The target is a CsbD-like domain-containing protein from Ramlibacter, or possibly one domain of it. Its site combines helical surfaces with a loop rich in glycine and arginine.

Target sequence: MDQVQQLQRWGAAHGAARDAERQAALEGGDVRKKLQQQARALREQADRMHAEIYGQIGRRAELRPSA

Starting antibody Fv: VH: QVQLQESGPGLVKPSETLSLTCTVSGGSTSPVFTLWGWIRQPPGKGLEWIGSIPQYGSAYYNPSLKSRVTISVDTSKNQFSLKMNSMTAADTAVYYCAREDFGPSPRNYNSIIVLFDYWGQGTLVTVSS VL: QSALTQPPSVSGAPGQRVAISCTGSSANIGGGYFVHWYQQLPRTAPKLLIYGDSQRASGVPDRFSGSQSGTSASLVITGLQPEDEADYFCQSFDFSDITNVFGTGTKVTVL

In silico complex, binder last:
Amino acid sequence: MDQVQQLQRWGAAHGAARDAERQAALEGGDVRKKLQQQARALREQADRMHAEIYGQIGRRAELRPSA
Amino acid sequence: QVQLQESGPGLVKPSETLSLTCTVSGGSTSPVFTLWGWIRQPPGKGLEWIGSIPQYGSAYYNPSLKSRVTISVDTSKNQFSLKMNSMTAADTAVYYCAREDFGPSPRNYNSIIVLFDYWGQGTLVTVSS
Amino acid sequence: QSALTQPPSVSGAPGQRVAISCTGSSANIGGGYFVHWYQQLPRTAPKLLIYGDSQRASGVPDRFSGSQSGTSASLVITGLQPEDEADYFCQSFDFSDITNVFGTGTKVTVL
Repeated sequence: MDQVQQLQRWGAAHGAARDAERQAALEGGDVRKKLQQQARALREQADRMHAEIYGQIGRRAELRPSA
Repeated sequence: QVQLQESGPGLVKPSETLSLTCTVSGGSTSPVFTLWGWIRQPPGKGLEWIGSIPQYGSAYYNPSLKSRVTISVDTSKNQFSLKMNSMTAADTAVYYCAREDFGPSPRNYNSIIVLFDYWGQGTLVTVSS
Repeated sequence: QSALTQPPSVSGAPGQRVAISCTGSSANIGGGYFVHWYQQLPRTAPKLLIYGDSQRASGVPDRFSGSQSGTSASLVITGLQPEDEADYFCQSFDFSDITNVFGTGTKVTVL
């Protein structure tokens, strides 16, 4: 997957997490707690994607193929 | 043009917590990937990266400092901040905030370059022994 | 690696050539990560000078050039001028710890 596609995939995951966080903020009580748990899972996924990109951006593409 | 300005106390007592804020003007419309960084420079010495935080998400930290550093962002105020616990004389330095973003037009289009393109003027923090 | 290694100082007369080395490891420069260079004039913040190993930032004269080979990089200043007297820092990325690493810095003195 090229770096542009990785950034786009991360952008989609970020948007999903942000939307879930907004939805949780509209609720209270046990519904809010459940939605917050779901939003945290989406945010953790977005954060993992960001870390993968951050660790690979700024690397020469020609240096070596991954094995 | 993006401008960054550090603010906070210039003097901190040993064992206390440093708290700095960086105010960003002229460009909160940065690309989605933008990060906000803190870098320090002890007098007469080199630069040390403290950490960077994406516009959205969790911060990355220098492992040697991670146990006592927290970086946070307040997008509503166009600000990000540094807290560093347990300050000692060795932490006396000029503290810079900086934007970590895509570089100028890279010639090698197979690779994306990310670097510190805008820096604040720096603020000296002295920790009295 | 906590820092990239640079000579503490180099000097030259006006018009001469100076070179600044930047030595890393297989976890950063040798792992394929680009090297960037910053110029820090006295009492100012660092400013981007060279990026992507060899690309000059906007407004940087062509007497500044950068290169990379193996685990090391080099910044060369030809036609040295008094305004080039500054501290110069290299910077790369270390993939083992997902960290930005800066060089120890080199003071260029114009004699």

All structures and binding outcomes here come from computation, and none has been measured. Heavy- and light-chain residues carry the prefixes H: and L:, target residues carry none, and numbering runs sequentially along each chain.

The first candidate is H:Y60R/L:G32N/L:F93M. H:Tyr60 lies against His50, Ala51 and Tyr54, hydrogen-bonding to the first two. L:Gly32 bonds to Arg60 through its backbone, and L:Phe93 rests on Tyr54 and Gly55. The candidate ranks far lower than the parent sequence, meaning the best design so far. It has no reliable bound structure, so lost aromatic packing is only a possible cause.

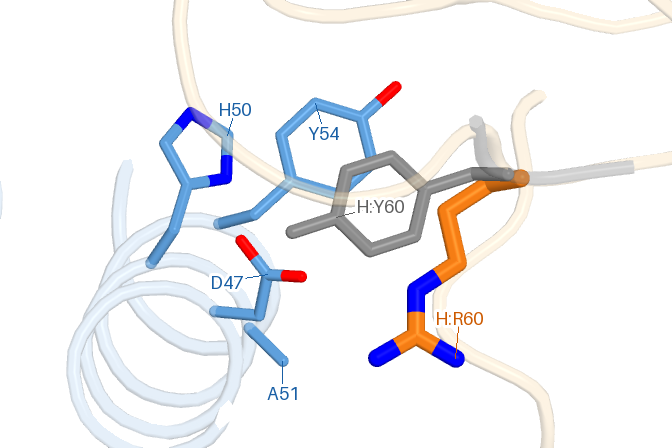
H:Y60R overlaid on the parent pose near His50 and Tyr54, with the old side chain gray, the new one orange and target residues blue. In every panel, a dashed line is a polar contact in that particular model; the description keeps to bonds found in a majority of the models.

H:Y60F/L:G31N/L:F34E removes the hydroxyl of H:Tyr60 and alters CDR-L1, where the L:Gly31 backbone bonds to Arg59 and L:Phe34 covers Gly58 through Arg60. These swaps are expected to hurt badly. No dependable pose emerges, though glutamate plausibly cannot replace a ring's broad contact, even beside arginines.

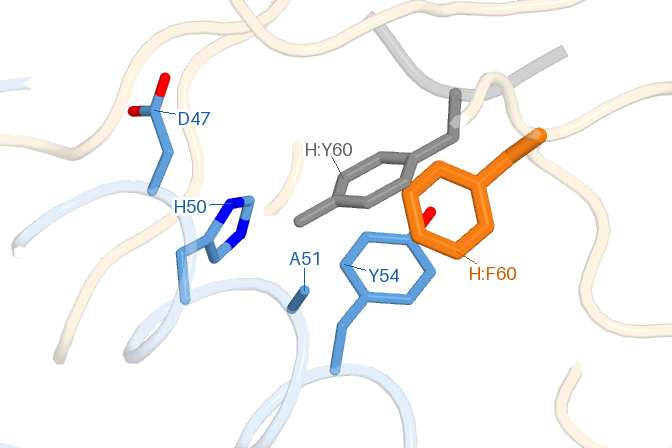
H:Y60F beside His50, Ala51 and Tyr54.

L:G32D/L:F93Y changes the glycine bonded to Arg60 and the ring against Tyr54. The pair is predicted to be very harmful, and its placement is uncertain. Either larger side chain might crowd the target loop.

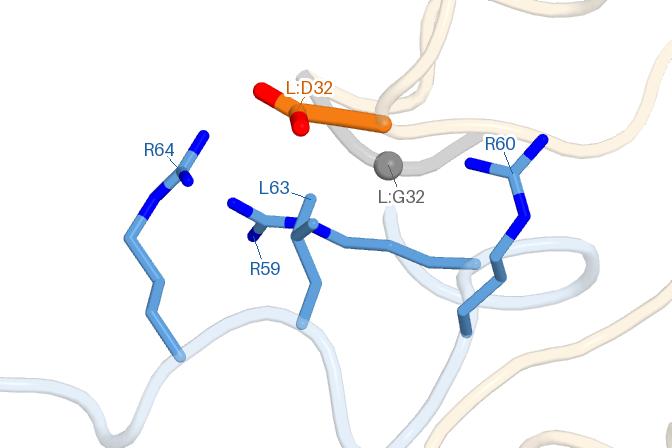
L:G32D overlaid on the parent pose near Arg59 and Arg60.

In L:G32R/L:F34Y/L:F93V, those two positions change along with the ring covering Gly58 through Arg60. This candidate ranks far lower, without a trustworthy pose. The added arginine may repel the target's arginines, and valine may fall short of Tyr54.

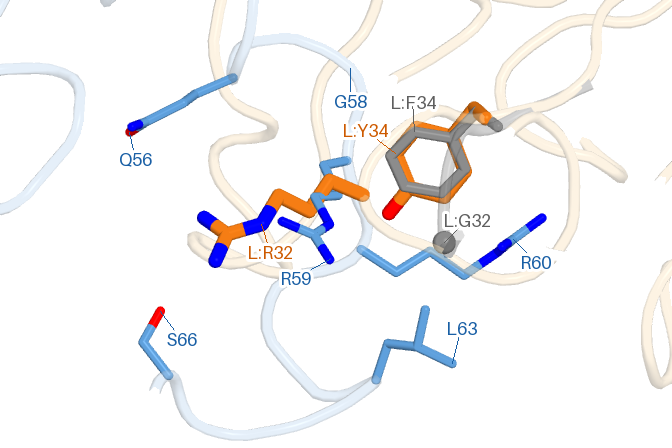
L:G32R/L:F34Y overlaid on the parent pose near Gly58, Arg59 and Arg60.

H:F102Y/L:I98K alters both CDR3 loops, where H:Phe102 touches Leu7 and L:Ile98 touches Tyr54. It ranks far higher and becomes the parent sequence. H:Tyr102 keeps Leu7, adds Ile57 and hydrogen-bonds to His50, while L:Lys98 only grazes Ala51. Elsewhere, the L:Ile29 backbone gains a bond to Arg60, and H:Phe33 loses His50, Ile53 and Tyr54. Tyrosine probably suits this greasy patch with its polar neighbor, but neither swap is tested alone.

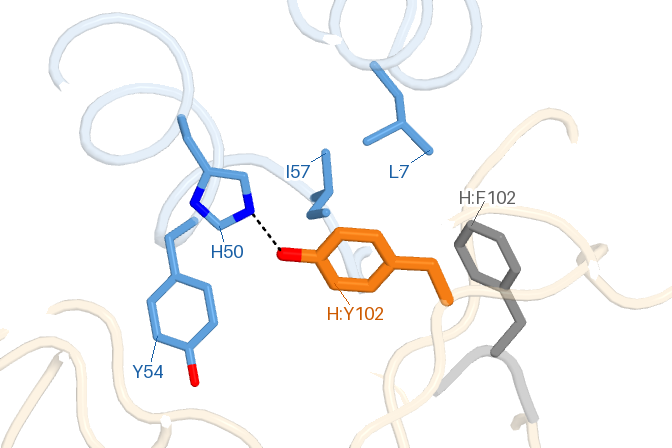
H:F102Y among Leu7, His50 and Ile57.

Next comes H:R107E/H:N110S/L:F34Y. H:Arg107 has no lasting contact, H:Asn110 hydrogen-bonds to Asp2, and L:Phe34 lies along the target loop. The combination is expected to hurt greatly. With no reliable pose, contacts cannot explain why.

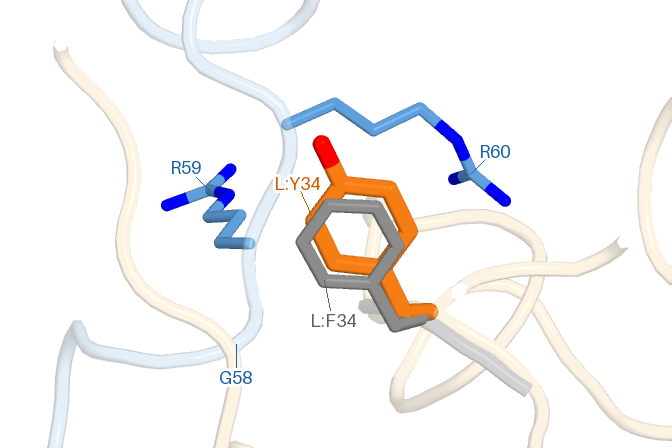
L:F34Y beside Gly58, Arg59 and Arg60.

H:V32I/L:F34Y pairs the same loop-facing swap with one at H:Val32, which makes no steady contact in this parent. The result ranks far lower. H:Ile32 reaches Trp10, while L:Tyr34 keeps the backbone bond to Gly58 but stops packing against it. Bonds from H:Ser111 to Arg59 and L:Ile29 to Arg60 disappear, suggesting a disturbed fit along the loop.

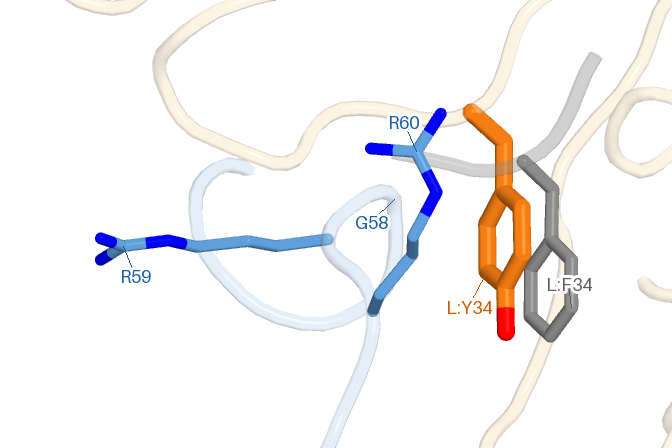
L:F34Y with the target's Gly58 through Arg60.

H:I112V/L:G32Y/L:N100M involves H:Ile112, which nestles among Gln3, Val4, Leu7 and Ile57, along with the glycine at Arg60 and L:Asn100, a hydrogen-bond partner of Tyr54. It is predicted to be very harmful and yields no convincing complex. Reduced packing, crowding and the loss of a polar partner could each contribute.

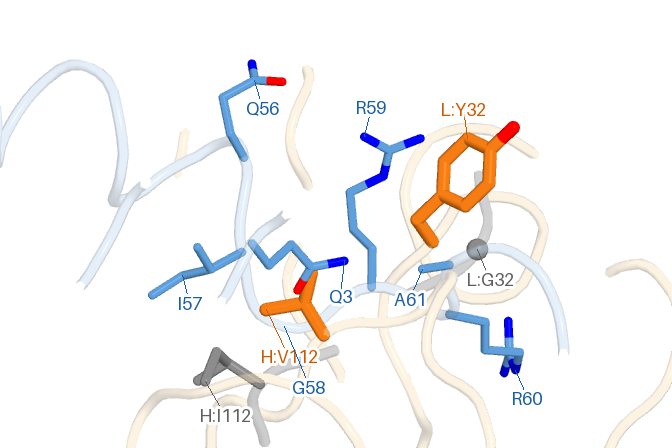
H:I112V/L:G32Y overlaid on the parent pose near Gln3, Ile57 and Arg60.

Consider H:F33H/H:E100R/H:Y102V. H:Phe33 contacts Leu7, Trp10 and Gly11, H:Glu100 bonds to Tyr54, and H:Tyr102 spans Leu7, His50 and Ile57. The candidate ranks much lower. H:His33 merely brushes Leu7 and Trp10, H:Arg100 hardly meets Tyr54, and H:Val102 holds no contact, so the loss probably reflects several thinned contacts at once.

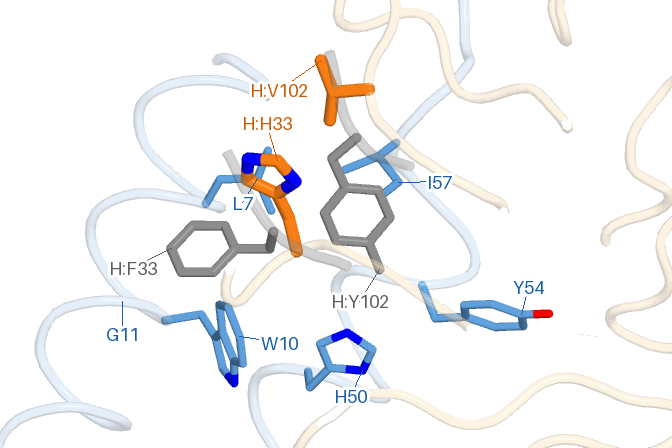
H:F33H/H:Y102V near Leu7, Trp10, His50 and Ile57.

H:V32I/H:P54L/L:F34Y repeats an earlier pair and adds a swap at H:Pro54, which only skims His50. This set is expected to help, and all three swaps enter the parent sequence. H:Leu54 packs against Trp10 and His50, H:Ile32 grazes Trp10, and L:Tyr34 covers Gly58 through Arg60. The backbones of H:Tyr56 and H:Asn110 gain bonds to Arg43 and Gln3, respectively. Because the other two swaps rank far lower without it, H:P54L makes the difference in this background, probably by filling the space between two target rings.

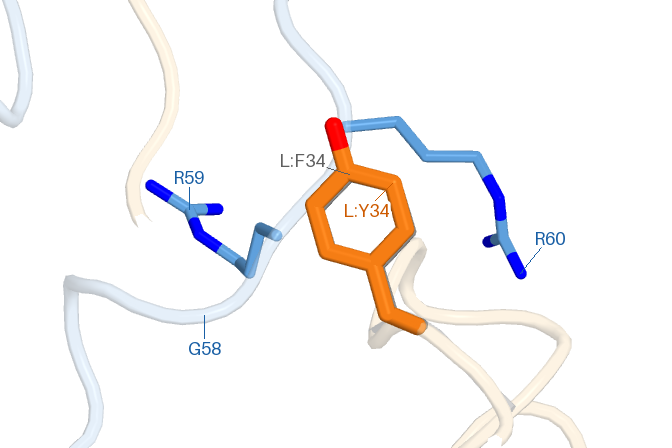
L:F34Y alongside Gly58, Arg59 and Arg60.

H:I32A/H:Y60G/H:I112L changes the faint Trp10 contact, the tyrosine over His50 and Tyr54, and the isoleucine between Leu7 and Ile57. It ranks far below the new parent and cannot be placed with confidence. Removing the whole tyrosine side chain is a plausible cause.

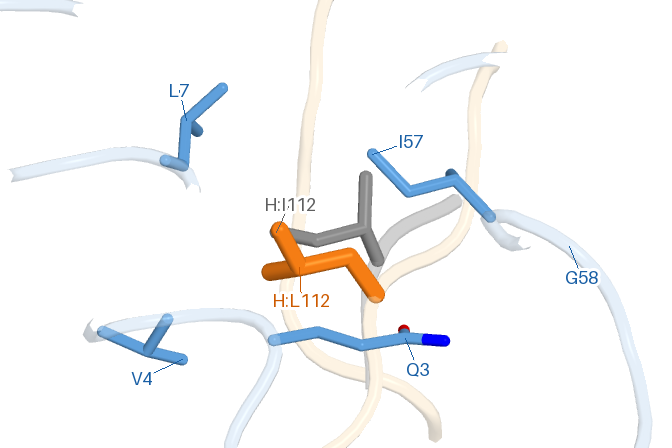
H:I112L among Gln3, Val4, Leu7 and Ile57.

In H:S58D/H:Y60F/L:Y34L, the outgoing serine lightly touches Asp47, while the two tyrosines engage His50 and the target loop. The prediction is strongly harmful, with no settled pose. Aspartate may repel Asp47, and phenylalanine lacks the hydroxyl for bonding to His50.

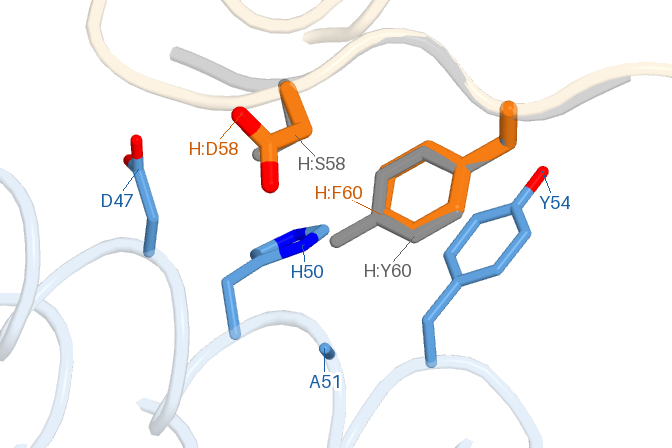
H:S58D/H:Y60F overlaid on the parent pose near Asp47 and His50.

H:S111Q/H:I112L/L:D53E alters H:Ser111, bonded to the backbones of Arg59 and Ala61, its neighbor against Leu7 and Ile57, and L:Asp53, salt-bridged to Arg60. These swaps are expected to hurt considerably. The new residues keep most of those contacts, yet L:Ile29 and L:Gly32 each lose a bond to Arg60, and the positive H:Arg107 comes close to it. The longer side chains may unsettle the fit around that target arginine.

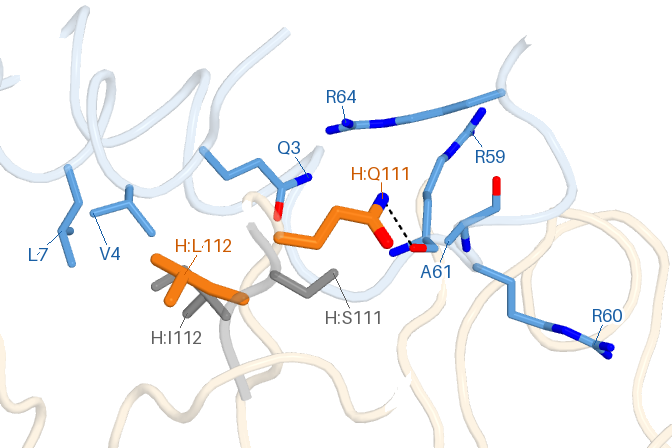
H:S111Q/H:I112L near Gln3, Arg59, Arg60 and Ala61.

H:G57N/L:G32E/L:F93I replaces a glycine that brushes Asp47, the glycine bonded to Arg60, and the ring on Tyr54 and Gly55. It ranks far lower, leaving no reliable structure. Perhaps the glycine positions lack room, or isoleucine poorly replaces a flat ring.

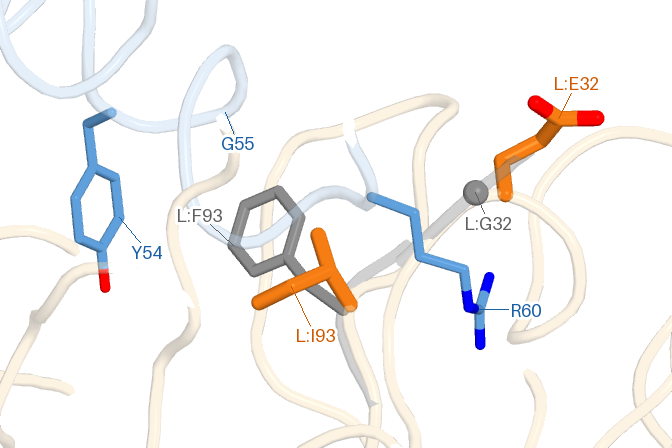
L:G32E/L:F93I overlaid on the parent pose near Tyr54, Gly55 and Arg60.

H:S111P/H:I112V/H:V114I stays within CDR-H3, where the serine bonds to the target loop and both hydrophobic residues touch Ile57. The candidate ranks lower. H:Pro111 loses the serine's bonds, H:Val112 no longer reaches Val4 or Ile57, and H:Ile114 keeps Ile57. H:Tyr102 also lets go of His50. The missing hydroxyl and shorter reach likely both matter.

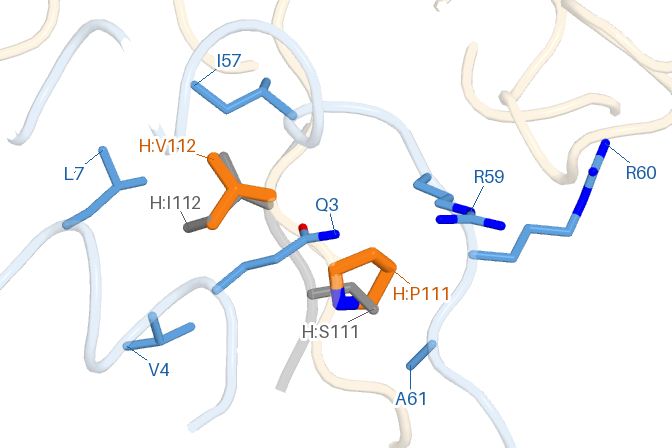
H:S111P/H:I112V near Val4, Ile57, Arg59 and Ala61.

L:G32D/L:Y33Q changes two residues whose backbones bond to Arg60, with L:Tyr33 also bonding to Gly55 and leaning on Arg59. The pair is predicted to be harmful. L:Asp32 gains a salt bridge to Arg59 but loses one Arg60 bond, and L:Gln33 retains only its backbone bond. Complementary charge apparently does not repay the lost contacts.

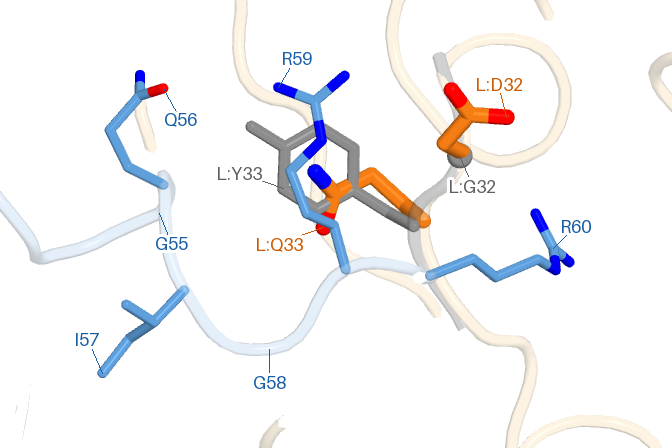
L:G32D/L:Y33Q beside Gly55, Arg59 and Arg60.

H:L54T/H:E100K/L:G32F replaces the leucine on Trp10 and His50, the glutamate bonded to Tyr54, and the glycine at Arg60. It ranks far lower, with no dependable pose. Lost hydrophobic contact, reversed charge and added bulk are all possible reasons.

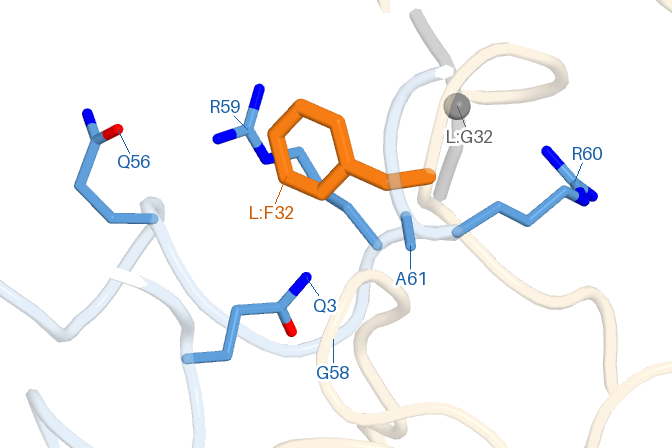
L:G32F overlaid on the parent pose near Gly58, Arg59 and Arg60.

The best design carries H:V32I/H:P54L/H:F102Y/L:F34Y/L:I98K. It ranks far higher than the start, and its interface is predicted with confidence.

Final sequence: VH: QVQLQESGPGLVKPSETLSLTCTVSGGSTSPIFTLWGWIRQPPGKGLEWIGSILQYGSAYYNPSLKSRVTISVDTSKNQFSLKMNSMTAADTAVYYCAREDYGPSPRNYNSIIVLFDYWGQGTLVTVSS VL: QSALTQPPSVSGAPGQRVAISCTGSSANIGGGYYVHWYQQLPRTAPKLLIYGDSQRASGVPDRFSGSQSGTSASLVITGLQPEDEADYFCQSFDFSDKTNVFGTGTKVTVL

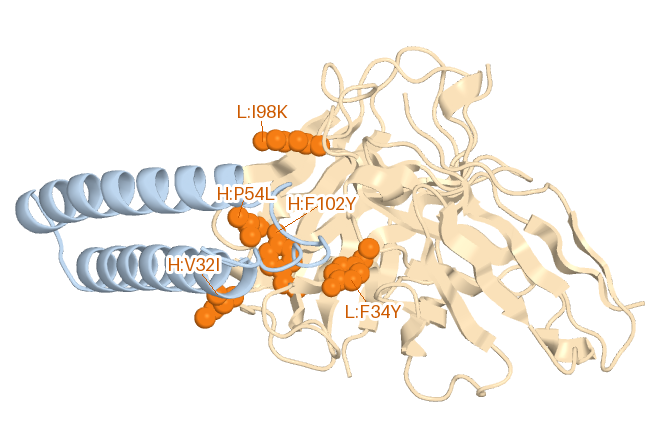
The final complex, with the target pale blue, the binder pale orange and side chains that differ from the start as orange spheres.

On the helices, the predictions favor hydrophobic side chains with well-placed polar groups: H:Leu54 across Trp10 and His50, H:Phe33 on Leu7 and Trp10, and H:Tyr60 and H:Tyr102 both bonding to His50. H:Ile112 links the N-terminal helix to Ile57, while Tyr54 takes a ring from L:Phe93 and hydrogen bonds from H:Glu100 and L:Asn100.

Along the arginine-rich loop, they favor backbone bonding through small H:Ser111 and L:Gly32, the rings of L:Tyr33 and L:Tyr34, and the short acid L:Asp53 at Arg60. They disfavor enlarging L:Gly32, stripping interface rings or hydroxyls, and making H:Glu100 positive, although each of these cautions rests on swaps made in combination.